User: What chemical problem does this site pose? The target is a Helicobacter death-on-curing family toxin from a type II toxin-antitoxin system, possibly just one domain, and the binder is a nanobody.

Target: MIYINIGEVIDIHNEILELTGGLKGINPTSIGYLGSVLEHIKNDDYYPTFESKMAHLFFSCVKFHPFPDGNKRTAVYLCMHFFFINEKEIIDKLEEKLEKLVLDVAEDKISKDELRTIFKNFSIKVNQKYENKNTHNTTAHKRL

Starting nanobody: EVQLVESGGGLVQAGGSLRLSCVASGIDLSDVTLAWYRQPPGNERDWVATIRSDKTDYADSVKGRFTVSRDNAKNTLYLQMNSLEPEDTATYYCWDKYIDIWGQGTLVTVSS

Model: The site's helices and loops mix nonpolar side chains with both kinds of charge, so a binder must cover greasy patches while accommodating their polar neighbors. All structures and binding changes here are computed, not measured. Numbering runs sequentially along each chain, without an antibody scheme. Each round edits the reference, the best nanobody so far.

User: Is the Y98S variant's predicted binding stronger or weaker?

Model: Much weaker. In CDR3, Tyr98 lies against target Lys100, Leu101, Asp104, Ile110 and Ile118, hydrogen-bonding to Asp104. Serine yields no reliable pose, probably because it keeps a hydroxyl but lacks the ring's reach and surface.

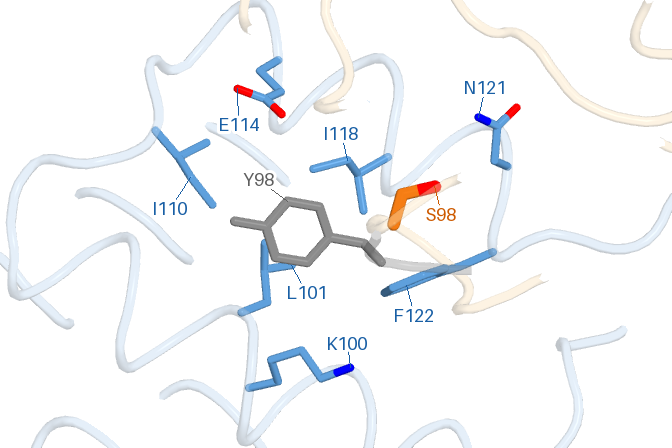
Y98S overlaid on the reference pose near target Leu101, Ile110 and Ile118, with the old side chain gray, the new orange and target residues blue. The close-ups each come from a single predicted structure, whose polar contacts are dashed; the text counts only contacts that most of the models share.

User: Would you expect R52Q to help the binder engage the target?

Model: No, predicted engagement is about the same. Arg52 in CDR2 has no consistent partner, while glutamine hydrogen-bonds to target Glu114 and the Lys109 backbone. The pose moves and binder Gln104 meets target Tyr130, yet these contacts bring no net gain. Arginine stays.

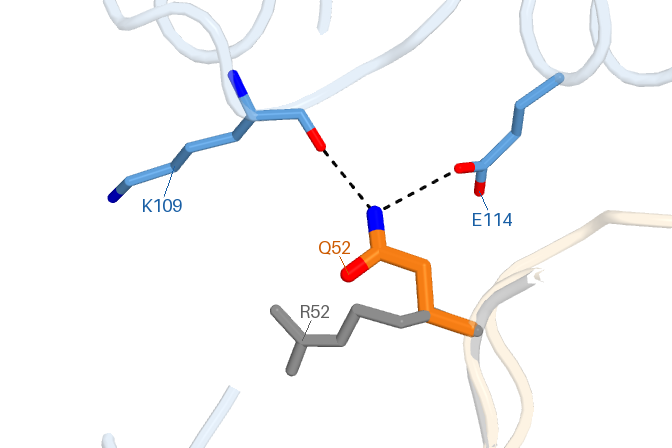
R52Q with target Lys109 and Glu114, the old binder overlaid on the new pose.

User: Is V32H expected to increase affinity?

Model: No, a decrease is expected. Val32 in CDR1 rests on target Thr117; histidine instead touches Ile118 and hydrogen-bonds to Asn121. The binder shifts, losing its Asp28 salt bridge and Thr33 backbone hydrogen bond. Its Asp31 bonds to target Thr117 but approaches the like-charged Glu114. The larger ring seems to displace the loop.

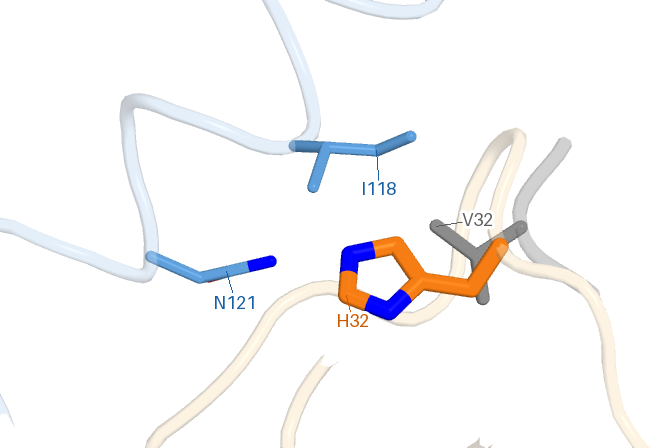
V32H with target Ile118 and Asn121, the old binder overlaid on the new pose.

User: Stronger or weaker binding for I99K?

Model: Far weaker, the model predicts. Ile99 in CDR3 nestles against target Ile91, Asn121 and Phe122. With lysine, no convincing pose emerges, plausibly because this largely nonpolar patch cannot compensate a charge.

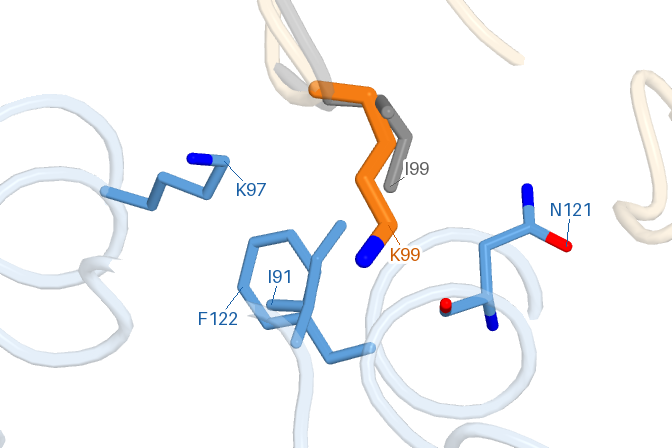
I99K overlaid on the reference pose near target Ile91, Lys97, Asn121 and Phe122.

User: Should V32Y help engagement?

Model: No, it should hinder it severely. Valine's contact with target Thr117 gives way to no dependable pose at all. Together with histidine, this suggests too little room for a ring.

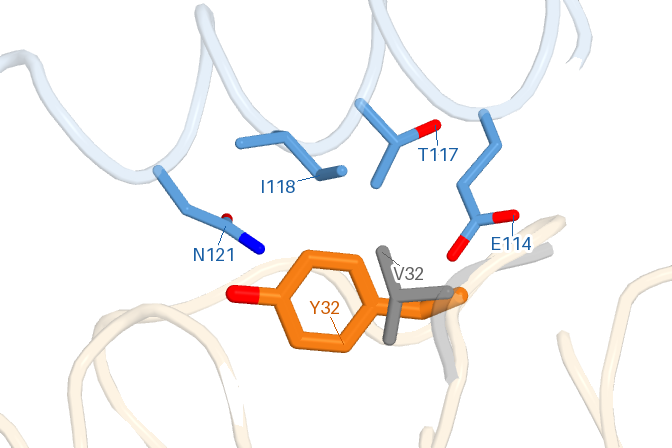
V32Y overlaid on the reference pose near target Glu114, Thr117, Ile118 and Asn121.

User: Is an affinity increase expected from K97V?

Model: No, predicted affinity falls. The binder's Lys97, in CDR3, forms a salt bridge with target Asp104. Valine touches target Leu144 in an altered pose, which apparently cannot replace the charge pair.

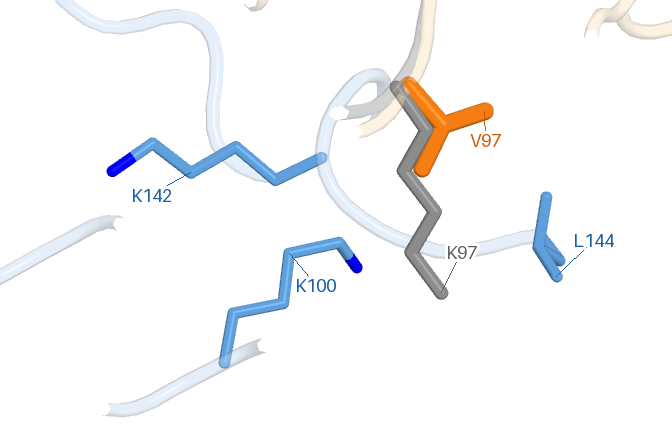
K97V with target Lys100, Lys142 and Leu144, the old binder overlaid on the new pose.

User: Which word fits D28N, stronger or weaker?

Model: Weaker, by prediction. Asparagine preserves this CDR1 residue's contact with target Thr117 and its backbone hydrogen bond to Asn121, but the salt bridge to Lys120 disappears and the pose changes. The two side chains are similar in shape, so charge likely matters.

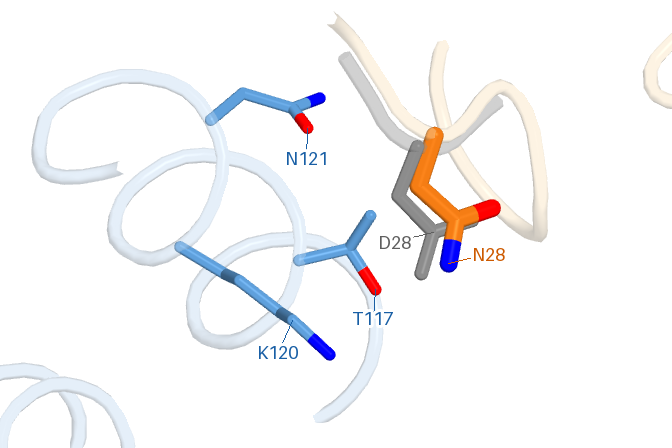
D28N with target Thr117, Lys120 and Asn121.

User: Would you expect I99V to help?

Model: Yes, it should help. Valine retains target Ile91 and Asn121 while giving up Phe122, and binder Gln104 gains packing and a hydrogen bond with target Tyr130. A smaller, still nonpolar side chain may let the loop settle better. I99V joins the reference.

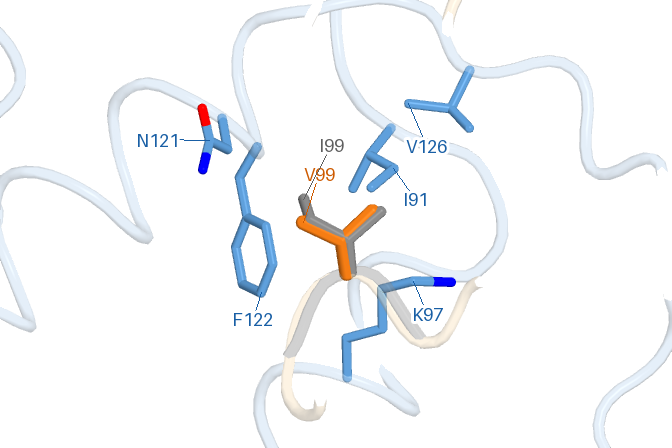
I99V with target Ile91, Asn121 and Phe122, the old binder overlaid on the new pose.

User: Is W95Q expected to raise affinity?

Model: No, a drop is expected. Trp95 in CDR3 only grazes target Leu144, and glutamine finds no lasting partner. As the pose moves, binder Thr50 and Lys97 lose Leu144, and Val99 replaces Tyr98 against target Phe122. The tryptophan may support its neighbors' positions.

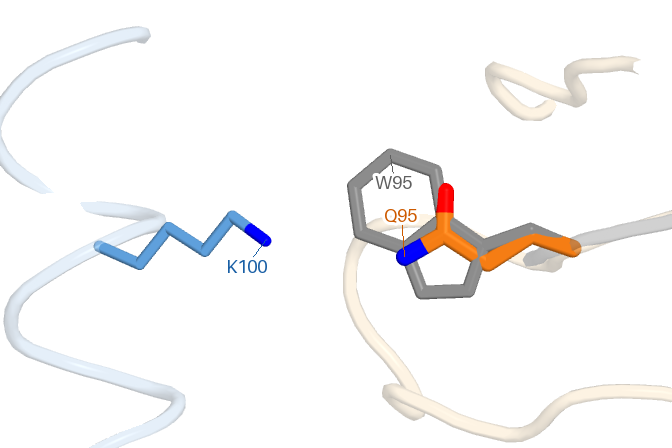
W95Q with target Lys100, the old binder overlaid on the new pose.

User: Is V32T binding stronger or weaker?

Model: Neither; it is modelled as about equal. Threonine trades valine's packing on target Thr117 for light contact with Glu114, Thr117 and Ile118. It is roughly valine's size, suggesting that bulk matters more than polarity here. Valine stays.

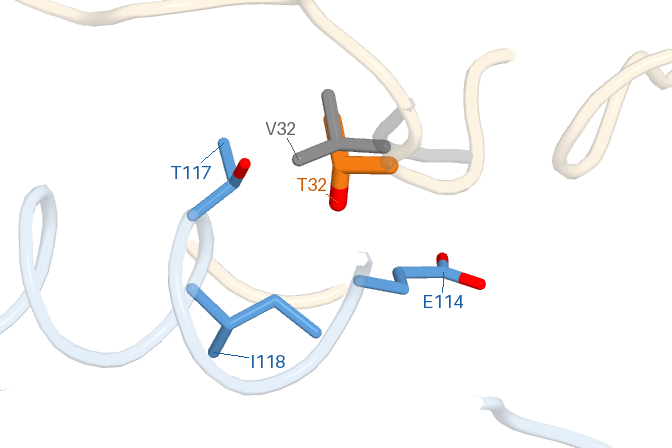
V32T with target Glu114, Thr117 and Ile118.

User: Should T33S help the binder engage?

Model: No, it should hinder engagement. Both residues hydrogen-bond to target Glu114 through backbone and side chain, so the contacts do not explain the loss. Threonine's methyl might steady CDR1.

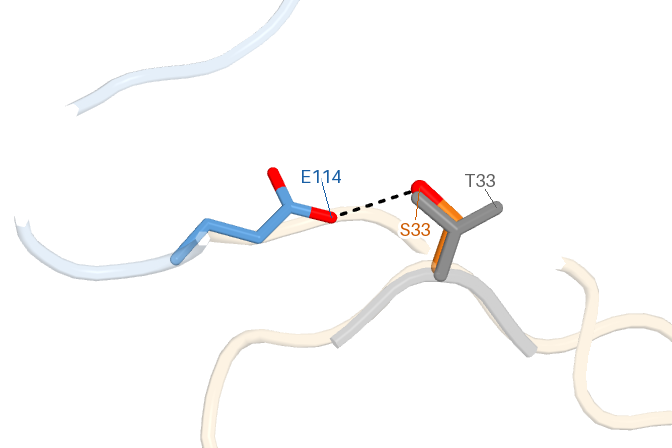
T33S with target Glu114.

User: Is R52Q expected to increase the current reference's affinity?

Model: Yes, an increase is expected. Arginine merely brushes target Lys109, whereas glutamine's neutral amide hydrogen-bonds to that residue's backbone and to Glu114. Binder Gln104 loses target Tyr130. The same bonds brought no gain before I99V, so context may matter, though the contacts do not show why. R52Q is carried forward.

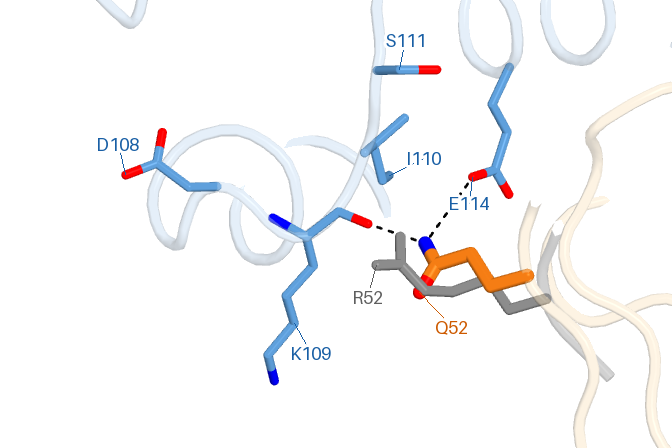
R52Q with target Asp108, Lys109, Ile110, Ser111 and Glu114.

User: Stronger or weaker for D100L?

Model: Much weaker in the prediction. Asp100 in CDR3 makes only slight contact with the target's Lys97 and His141, yet leucine leaves no credible pose. Such faint contacts hardly explain that; aspartate may shape the loop or complement nearby positive charge.

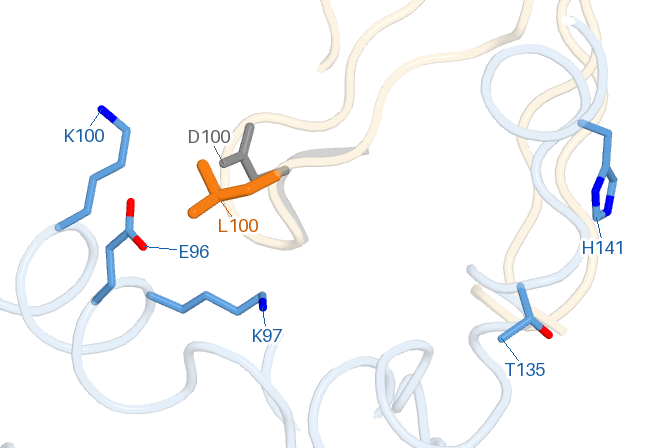
D100L overlaid on the reference pose near target Lys97, Lys100 and His141.

User: Would you expect Y98G to help?

Model: No, it should hinder engagement greatly. Tyrosine's hydrogen bond to target Asp104 and packing on Leu101, Ile110, Ile118 and Phe122 dwindle to glancing contacts with target Lys97, Ile118 and Phe122. The binder shifts and its Val99 reaches Phe122. As with serine, the missing ring seems decisive.

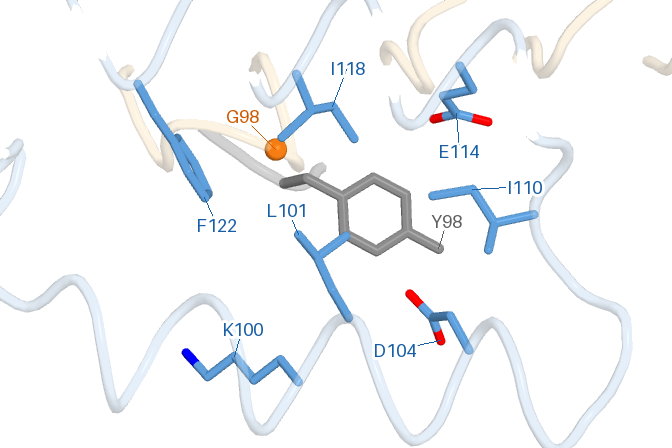
Y98G overlaid on the reference pose near target Leu101, Asp104, Ile110, Ile118 and Phe122.

User: Is T50F expected to increase affinity?

Model: Yes, a rise is expected. Thr50 in CDR2 touches only target Leu144, while phenylalanine spans His141, Arg143 and Leu144. Binder Ala35 also gains Leu144, Trp47 gains His141, and Gln52 hydrogen-bonds to Arg143. The ring seems to give the target's C-terminal tail a broader resting surface. T50F enters the reference.

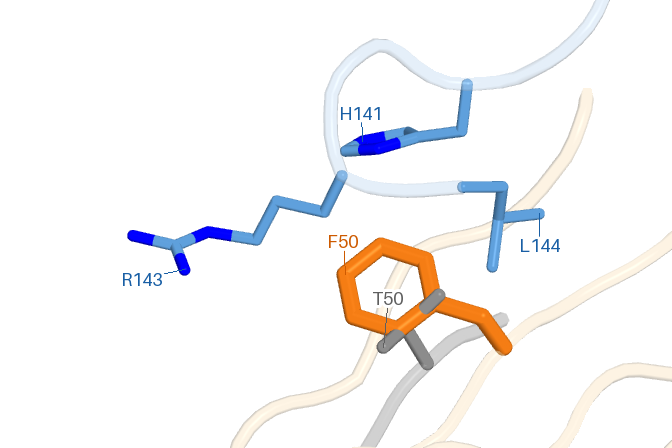
T50F with target His141, Arg143 and Leu144.

User: Is D28R binding stronger or weaker?

Model: It is predicted to be far weaker. Arginine keeps the backbone hydrogen bond to target Asn121 but loses the Lys120 salt bridge and Thr117 packing. Binder Ser30 and Thr33 lose their hydrogen bonds to target Thr117 and Glu114, although Ser53 gains one to Glu114. Reversing the charge costs more than removing it, consistent with repulsion from Lys120.

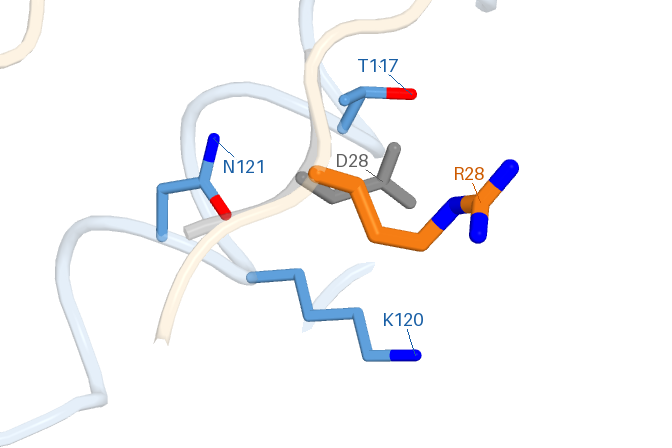
D28R with target Thr117, Lys120 and Asn121.

User: Which design is best overall, and what does this target want?

Model: The best carries T50F, R52Q and I99V, with a confidently modelled interface and much stronger predicted binding than the start.

Final nanobody: EVQLVESGGGLVQAGGSLRLSCVASGIDLSDVTLAWYRQPPGNERDWVAFIQSDKTDYADSVKGRFTVSRDNAKNTLYLQMNSLEPEDTATYYCWDKYVDIWGQGTLVTVSS

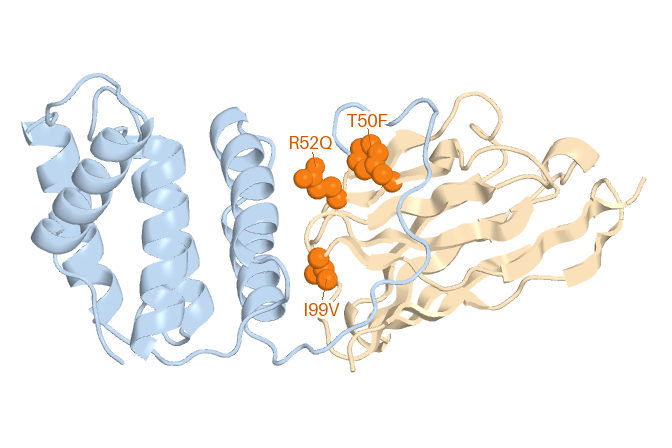
The final complex, target pale blue and binder pale orange, with side chains that differ from the start as orange spheres.

In CDR3, the predictions favor a large aromatic, Tyr98, covering target Leu101, Ile110, Ile118 and Phe122 while bonding to Asp104. Beside it they favor positive binder Lys97 facing Asp104 and small, nonpolar Val99 against target Ile91. Binder Trp95 and Asp100 are worth retaining despite their sparse contacts.

In CDR1, they favor negative Asp28 opposite target Lys120, a compact valine or threonine at 32, and Thr33 bonding to target Glu114. In CDR2, they favor aromatic Phe50 against the target's tail and, at least alongside Val99, a glutamine at 52 to bond with target Lys109 and Glu114.

They disfavor rings at binder position 32, lysine at 99, leucine at 100, shrinking 33, 95 or 98, and giving up either salt bridge, especially by reversing the charge at 28.